A binder for this site on methionine–tRNA ligase has to suit a mixed surface, where aliphatic side chains on strands sit among polar loops and charges of both signs. It must cover the nonpolar parts without leaving a buried polar group short of a partner. The binder here is a 126-residue nanobody (VHH).

Target sequence: MNFGDKMDINVKLEDFQKIDMRVGKIKEVKDIEGSKNLYHLIIDLGDKEYNSVAGIANAYKKEELIGKKVIVITNLEPRKIRGILSNCMILAAVDNDKISLLTIDKDLNVGSKIF

Starting nanobody: QVQLQESGGGLVQAGGSLRLSCAASGSIFSLSSVGWYRQAPGKEREFVAGITAVRSTNYADSVKGRFTISRDNAKNTVYLQMNSLKPEDTAVYYCAVDLFPLPGRTDWTEEDFDYWGQGTQVTVSS

In silico complex, binder last:
Amino acid sequence: MNFGDKMDINVKLEDFQKIDMRVGKIKEVKDIEGSKNLYHLIIDLGDKEYNSVAGIANAYKKEELIGKKVIVITNLEPRKIRGILSNCMILAAVDNDKISLLTIDKDLNVGSKIF
Amino acid sequence: QVQLQESGGGLVQAGGSLRLSCAASGSIFSLSSVGWYRQAPGKEREFVAGITAVRSTNYADSVKGRFTISRDNAKNTVYLQMNSLKPEDTAVYYCAVDLFPLPGRTDWTEEDFDYWGQGTQVTVSS
Repeated sequence: MNFGDKMDINVKLEDFQKIDMRVGKIKEVKDIEGSKNLYHLIIDLGDKEYNSVAGIANAYKKEELIGKKVIVITNLEPRKIRGILSNCMILAAVDNDKISLLTIDKDLNVGSKIF
Repeated sequence: QVQLQESGGGLVQAGGSLRLSCAASGSIFSLSSVGWYRQAPGKEREFVAGITAVRSTNYADSVKGRFTISRDNAKNTVYLQMNSLKPEDTAVYYCAVDLFPLPGRTDWTEEDFDYWGQGTQVTVSS
């Protein structure tokens, strides 16, 4: 089973706590010129809308993404990707060529914190 | 902060095989995506193959079925097995790493890669 090798290090709990993860809601999904794999996502986190770029176009149609609640990291250094300033990262599980977005099992408000 | 070193190039007759290696130092290579590019004299550098941390792959149409990309994260190394080589495969082959890949991305451009190796020459004689 080769779903990415397990790392042979331990992370301190205080280092994990530096990562700010929240429930977000996808508000808009845009194509990115020149890419068949990437979407530009506008994600509502309660305080404002954030930009994210993710390679999920082969797995998700735009219609099924709008309104979907997802898990995002909000405090990575922003990156400029294909002309878009990406300031949050959507979380997904990957199994070979399959990708599945992380979501909440029972509904909670946008902006809810992940531990 | 990652250094990449290609090896395994050389001279081979058409129809032959070579295996290129891309060895990485430093950094958390096991979480990265790695691509192979090539550049023939007088031509622009072109994508050959790429592999994600979860071993999803993508290949240029010109090499599909002949080349296989793989990775050994214990050795911080990515391989390109090149079979059924043709004279048009003659080029300098570069590996490149995307240290902080986007979720699900397999649609790379050169700008997506943070570090590049110095290249290894592959020459296919007819």

Every structure and every effect on binding described here comes from computation, not experiment. Numbering runs sequentially along each chain, with no antibody scheme, and residues belong to the nanobody unless marked as the target's. At the outset, CDR3 supplies most of the contacts, joined by CDR2, Leu31 in CDR1 and framework Asn73. Each step applies swaps to the running best and is compared with it.

## Step 1: Ser56→Gly + Asp107→Pro

Ser56 in CDR2 hydrogen-bonds to the backbone of target Asn96. Asp107 in CDR3 lies against the target's Ser35–Asn37 loop, hydrogen-bonding to its Ser35 and the backbone of its Lys36, while its own backbone bonds to target Arg82.

The variant ranks far worse and is dropped. It has no reliable modelled pose. Proline cannot reproduce the carboxylate's hydrogen bonds, which is a plausible cause, but glycine also removes a hydroxyl, and the effects cannot be separated.

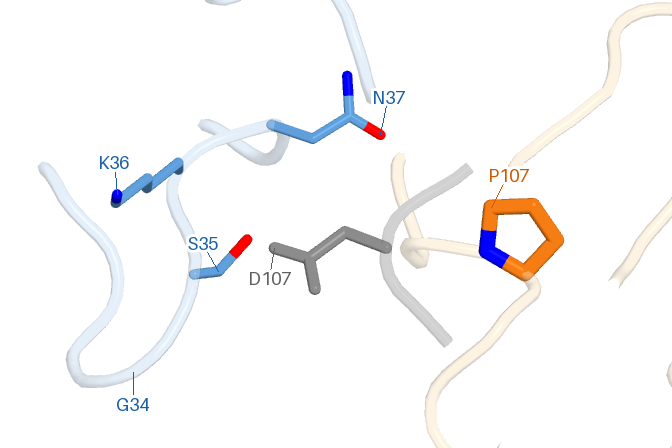
Asp107→Pro laid onto the earlier pose, with the old side chain gray, the new one orange, and target Gly34, Ser35, Lys36 and Asn37 blue. These views use one predicted model apiece and draw its polar contacts as dashes; the text goes by what most predictions agree on, which may be fewer bonds.

## Step 2: Leu102→Glu + Thr109→Ile

In CDR3, Leu102 rests on target Val53 and Ile81, and Thr109 only grazes target Arg82.

Computed binding goes up, making this the running best. Glu102 keeps the nonpolar contacts and adds a salt bridge to target Arg79, while Ile109 settles against target Arg82. Asp98 and Asp114 also pair with target Arg79, although Val54, Ser56 and Asp107 each give up a contact. Glutamate probably fits because its methylenes can cover the aliphatic patch while its tip reaches a positive charge, but either swap could account for the gain.

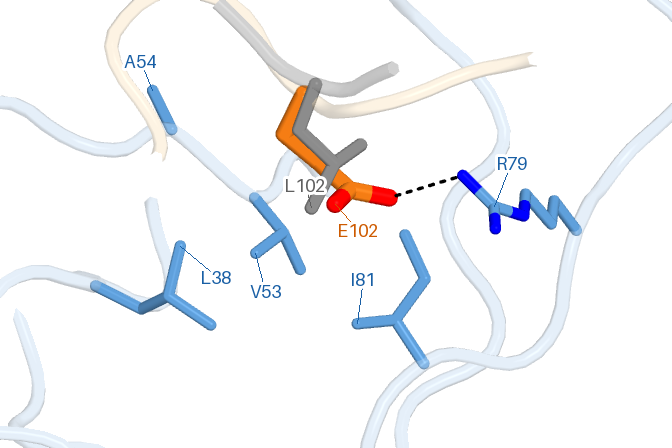
Leu102→Glu with target Leu38, Val53, Ala54, Arg79 and Ile81.

## Step 3: Asp98→Glu + Gly104→Pro

Asp98, near the start of CDR3, forms a salt bridge with target Arg79. The backbone of Gly104 hydrogen-bonds to target Asn37.

The modelled interaction gets much weaker, and neither swap is kept. The nanobody can no longer be placed with confidence. A proline directly after Pro103 may forbid a turn that glycine allows, and the longer acid at 98 may misplace its charge.

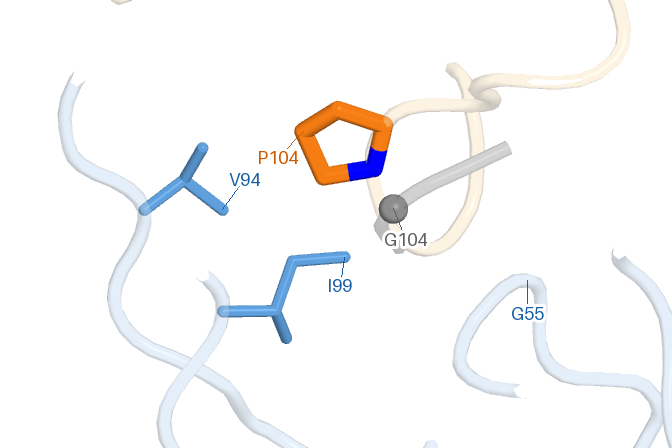
Gly104→Pro with target Gly55, Val94 and Ile99.

## Step 4: Arg55→Phe + Asp98→Pro

Arg55 in CDR2 touches target Asn2 and forms a salt bridge with target Asp5, while Asp98 pairs with target Arg79.

Computed binding goes down sharply, so the running best stands. No dependable pose emerges. Both swaps remove a charge that had a partner, which likely contributes, and proline may also distort the base of CDR3.

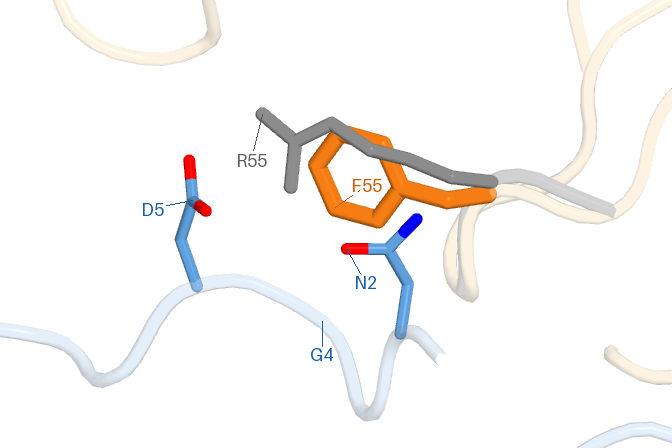
Arg55→Phe laid onto the earlier pose, with target Asn2, Gly4 and Asp5.

## Step 5: Glu102→Asp + Arg105→Tyr

Glu102 spans target Val53, Ile81 and Arg79. Arg105, also in CDR3, leans on target Leu38, close to the like charges of target Arg79 and Arg82.

This pair ranks far worse and is set aside. The pose is too uncertain to assign contacts. Aspartate may be too short to serve both the nonpolar patch and the salt bridge, or the tyrosine ring may be too bulky.

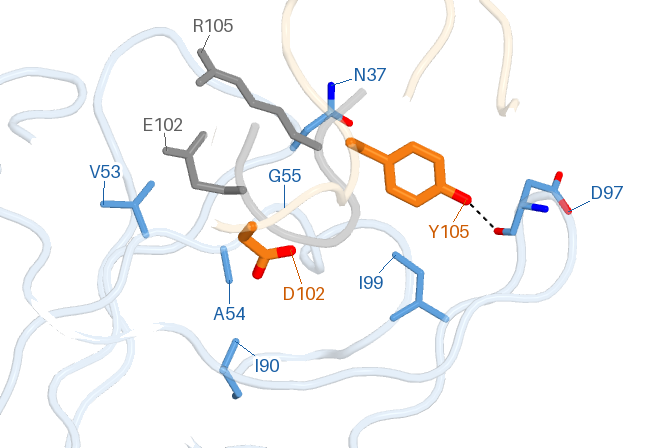
Glu102→Asp + Arg105→Tyr with target residues including Asn37, Val53, Ile90 and Ile99.

## Step 6: Phe100→Leu + Gly104→Phe

Both CDR3 residues hydrogen-bond through their backbones, Phe100 to target Arg79 and Gly104 to target Asn37.

The modelled interaction gets weaker, and the swaps are discarded. In a shifted pose, Leu100 meets target Ile81, and Phe104 lies against target Asn58, Asp97 and Ile99. The old backbone bonds disappear, as do the links from Arg55 and Asn73 to target Asp5. Making room for a ring in place of glycine may drive the shift, with the new contacts apparently failing to repay the losses.

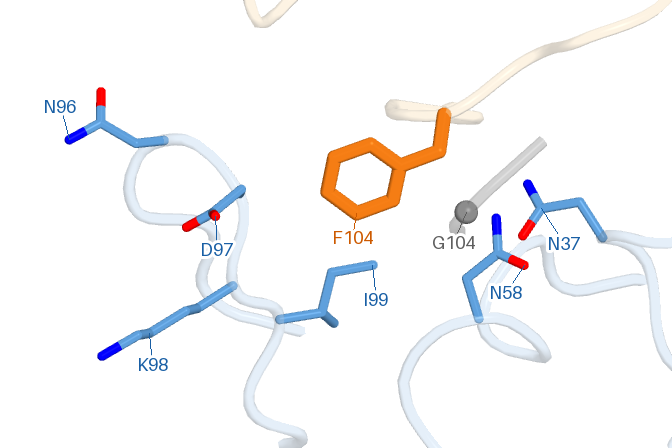
Gly104→Phe, with the old binder laid onto the new pose, and target residues including Asn37, Asn58, Asp97 and Ile99.

## Step 7: Arg105→Gln

Arg105 contacts target Leu38 while holding its positive charge near target Arg79 and Arg82.

With this swap alone, the design ranks better and becomes the running best. Gln105 still touches target Leu38. Elsewhere, Leu31 meets target Met7, Ser56 hydrogen-bonds to target Asp97, and Asp107 bonds to the backbone of target Asn37. The likely benefit is relief of charge repulsion by a neutral, flexible side chain that preserves the packing.

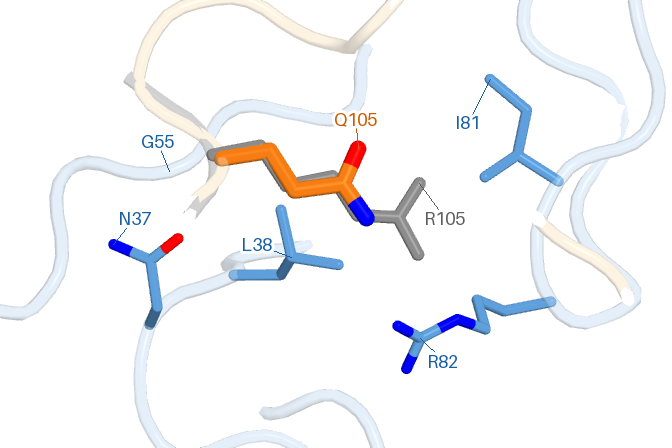
Arg105→Gln with target Asn37, Leu38, Gly55, Ile81 and Arg82.

## Step 8: Ser56→His + Ile109→Tyr

Ser56 hydrogen-bonds to target Asp97 and the backbone of target Asn96. Ile109 sits against target Arg82.

Computed binding goes down, and the running best is unchanged. His56 touches target Asp97 but makes neither of serine's bonds. Tyr109 stays on target Arg82 and bonds to the backbone of target Glu33, while Asp107 and Asp112 gain polar contacts with the target's arginines. The loss at 56 may outweigh these additions, though a cost from tyrosine cannot be excluded.

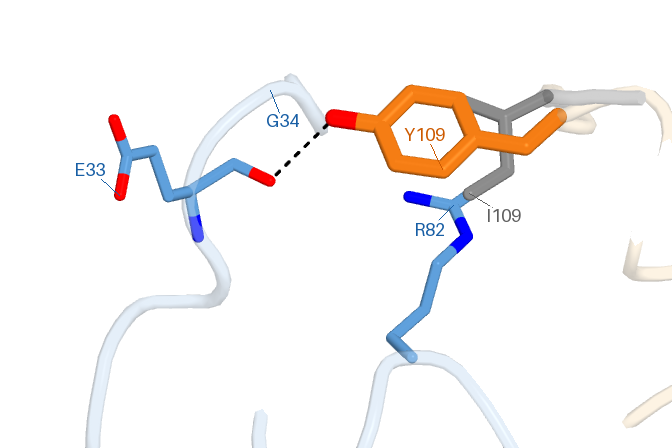
Ile109→Tyr with target Glu33, Gly34 and Arg82.

## Step 9: Ser56→Thr

This swap adds a methyl group to Ser56, the hydrogen-bond partner of target Asn96 and Asp97.

Computed binding is about level, and serine stays. Thr56 keeps the bond to the backbone of target Asn96 but touches target Asp97 without bonding, and Leu31 leaves target Met7. This suggests that either small hydroxyl side chain serves here.

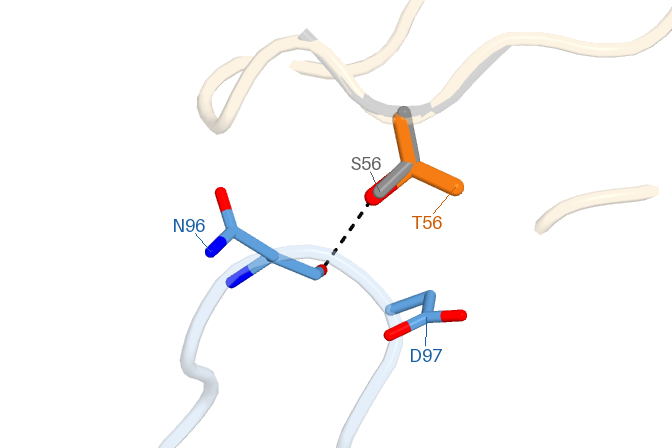
Ser56→Thr with target Asn96 and Asp97.

## Step 10: Gln105→Ile + Asp107→Ser

Gln105 rests on target Leu38. Asp107 hydrogen-bonds to target Ser35 and the backbones of target Lys36 and Asn37.

The result is a far weaker modelled interaction, and the variant is dropped. Its placement on the target is unreliable. Serine probably lacks the reach and charge to hold the target loop, and branched isoleucine may strain CDR3.

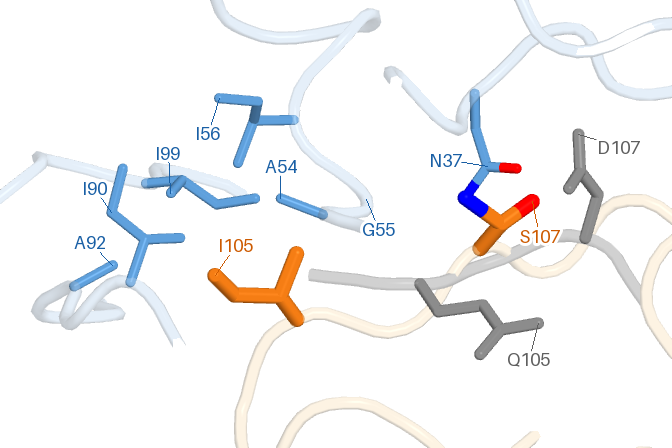
Gln105→Ile + Asp107→Ser with target residues including Asn37, Gly55, Ile90 and Ile99.

## Step 11: Ser32→Asn + Phe100→Arg

Ser32 in CDR1 has no consistent contact with the target. Phe100 engages it only through a backbone hydrogen bond to target Arg79.

The modelled interaction gets stronger, and both swaps join the running best. Arg100 keeps that bond, lies along target Leu76, Glu77 and Arg79, and hydrogen-bonds to the backbone of target Glu77. Packing elsewhere grows at target Asn37, Ile90 and Val94 and recedes near the target's N-terminus. Asn32 finds no lasting partner, so arginine is the likelier contributor, although this step does not isolate it.

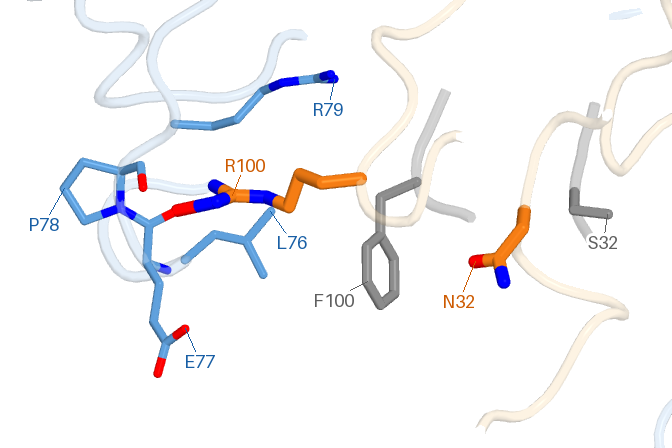
Ser32→Asn + Phe100→Arg with target Leu76, Glu77, Pro78 and Arg79.

## Step 12: Pro101→Ile + Asp114→Ile

In CDR3, Pro101 just brushes target Arg79 and Met89, and Asp114 by now has no persistent target contact.

Computed binding goes down steeply, and neither swap survives. No trustworthy pose is found, and the sparse contacts of the old residues do not explain the loss. Proline may matter by shaping the loop between Arg100 and Glu102.

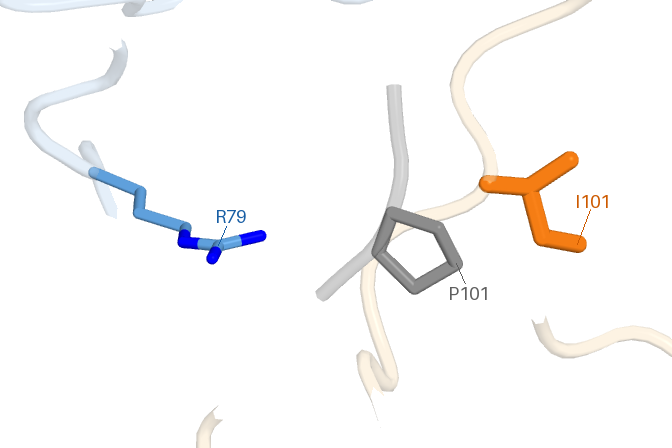
Pro101→Ile with target Arg79.

## Step 13: Arg100→Phe + Glu111→Ser

Arg100 runs along target Leu76, Glu77 and Arg79, whereas Glu111 in CDR3 has no regular partner on the target.

The variant ranks worse and is not carried forward. Phe100 retains only the backbone bond to target Arg79. That supports a role for arginine's extra contacts, though removing the charge at 111 could also matter.

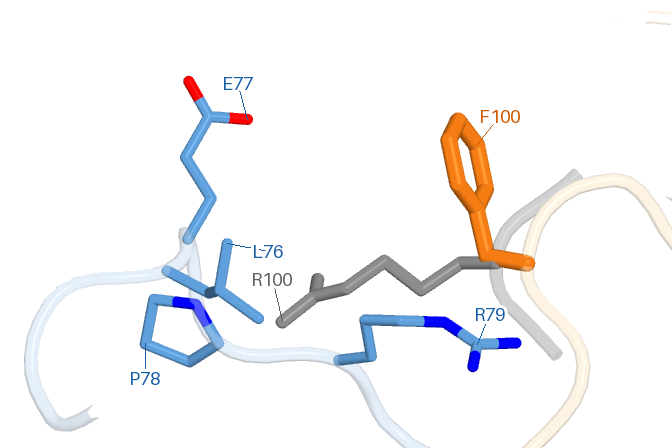
Arg100→Phe with target Leu76, Glu77, Pro78 and Arg79.

## Step 14: Arg55→Gln + Pro101→Leu

Arg55 makes the salt bridge to target Asp5, and Pro101 lightly contacts target Arg79 and Met89.

The modelled interaction gets much weaker, leaving the running best in place. The pose moves, with Gln55 losing its hold on the target and Leu101 only skimming target Met89. Despite some new contacts, Arg100 loses its hydrogen bonds and Glu102 leaves target Val53. A missing salt bridge, a looser CDR3 or both could be responsible.

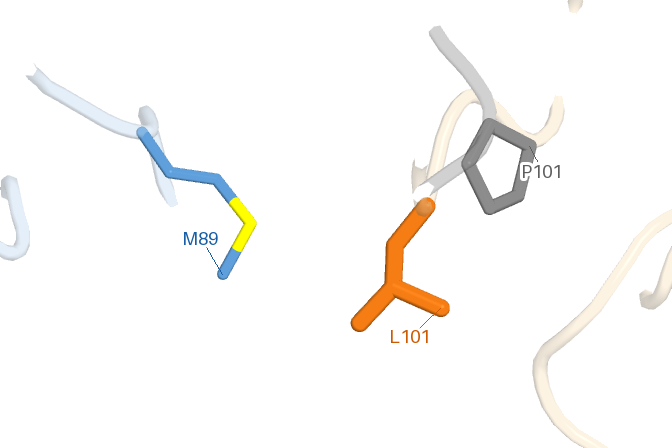
Pro101→Leu with target Met89, the old binder laid onto the new pose.

## Step 15: Asp107→Gln

Asp107 nestles against target Ser35 and Asn37, with hydrogen bonds to target Ser35, Lys36 and Arg82.

This single swap ranks far worse and is rejected. Gln107 keeps the other contacts but neither touches nor bonds to target Ser35. The target loop appears to need a short, charged acceptor, which a longer neutral amide replaces poorly.

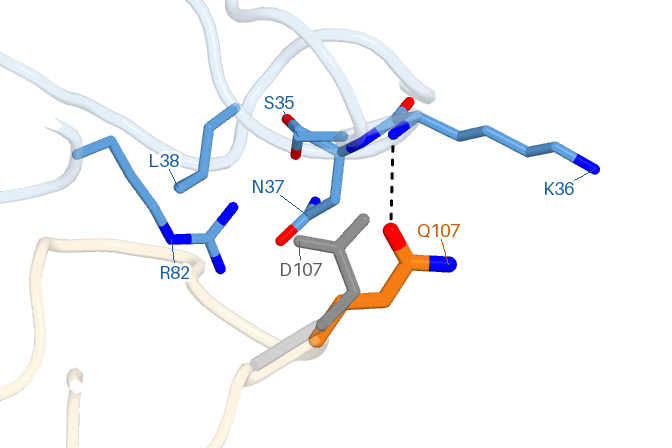
Asp107→Gln with target Ser35, Lys36, Asn37, Leu38 and Arg82.

## Step 16: Arg100→Lys

Arg100 covers target Leu76, Glu77 and Arg79 and bonds to the backbone of target Glu77. The swap exchanges its guanidinium for an amine.

Computed binding goes down by a wide margin, so arginine stays. Lys100 contacts only target Arg79, and Thr106 and Asp107 lose contacts with target Asn37. Positive charge alone seems insufficient, and the flat shape and hydrogen-bond donors of guanidinium are probably what suit this stretch.

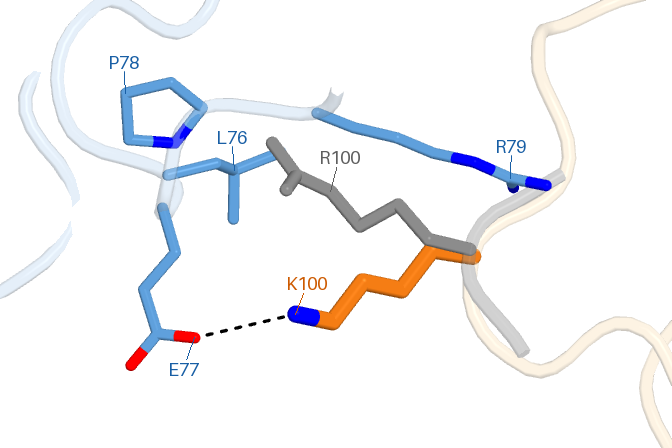
Arg100→Lys with target Leu76, Glu77, Pro78 and Arg79.

## The resulting design

The best design overall comes from step 11 and carries Ser32→Asn + Phe100→Arg + Leu102→Glu + Arg105→Gln + Thr109→Ile. It ranks far better than the start, and its interface is predicted with confidence.

Final nanobody: QVQLQESGGGLVQAGGSLRLSCAASGSIFSLNSVGWYRQAPGKEREFVAGITAVRSTNYADSVKGRFTISRDNAKNTVYLQMNSLKPEDTAVYYCAVDLRPEPGQTDWIEEDFDYWGQGTQVTVSS

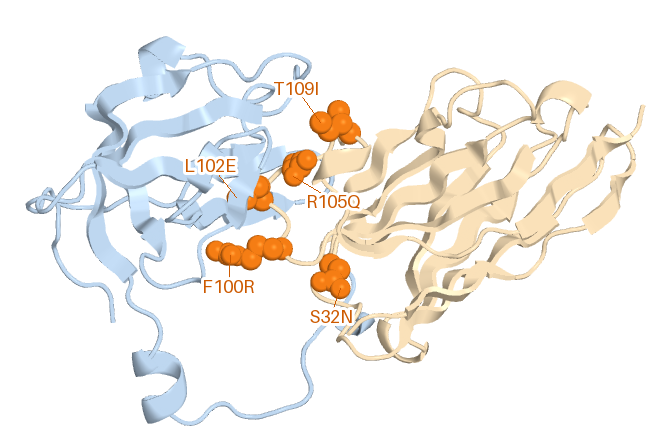
The whole final complex, with the target pale blue, the binder pale orange, and side chains that differ from the start as orange spheres.

## What this target wants

The predictions favor a CDR3 that meets target Arg79 and Arg82 with acids, at 98, 102 and 112, while covering the nearby aliphatic surface with Glu102 and Pro103. Single swaps give the clearest preferences: aspartate at 107 for the target's Ser35 loop, arginine at 100 along target Leu76–Arg79, and neutral glutamine at 105 against target Leu38. Glu102 and Ile109 are favored as a pair. In CDR2, the favored designs keep Arg55 opposite target Asp5 and a small hydroxyl side chain at 56.

The predictions argue against arginine at 105, lysine at 100 and replacing Asp107. On the less direct evidence of paired swaps, they also discourage shortening Glu102, changing Arg55 or Asp98, and replacing Pro101 or Gly104, which probably set the shape of the loop.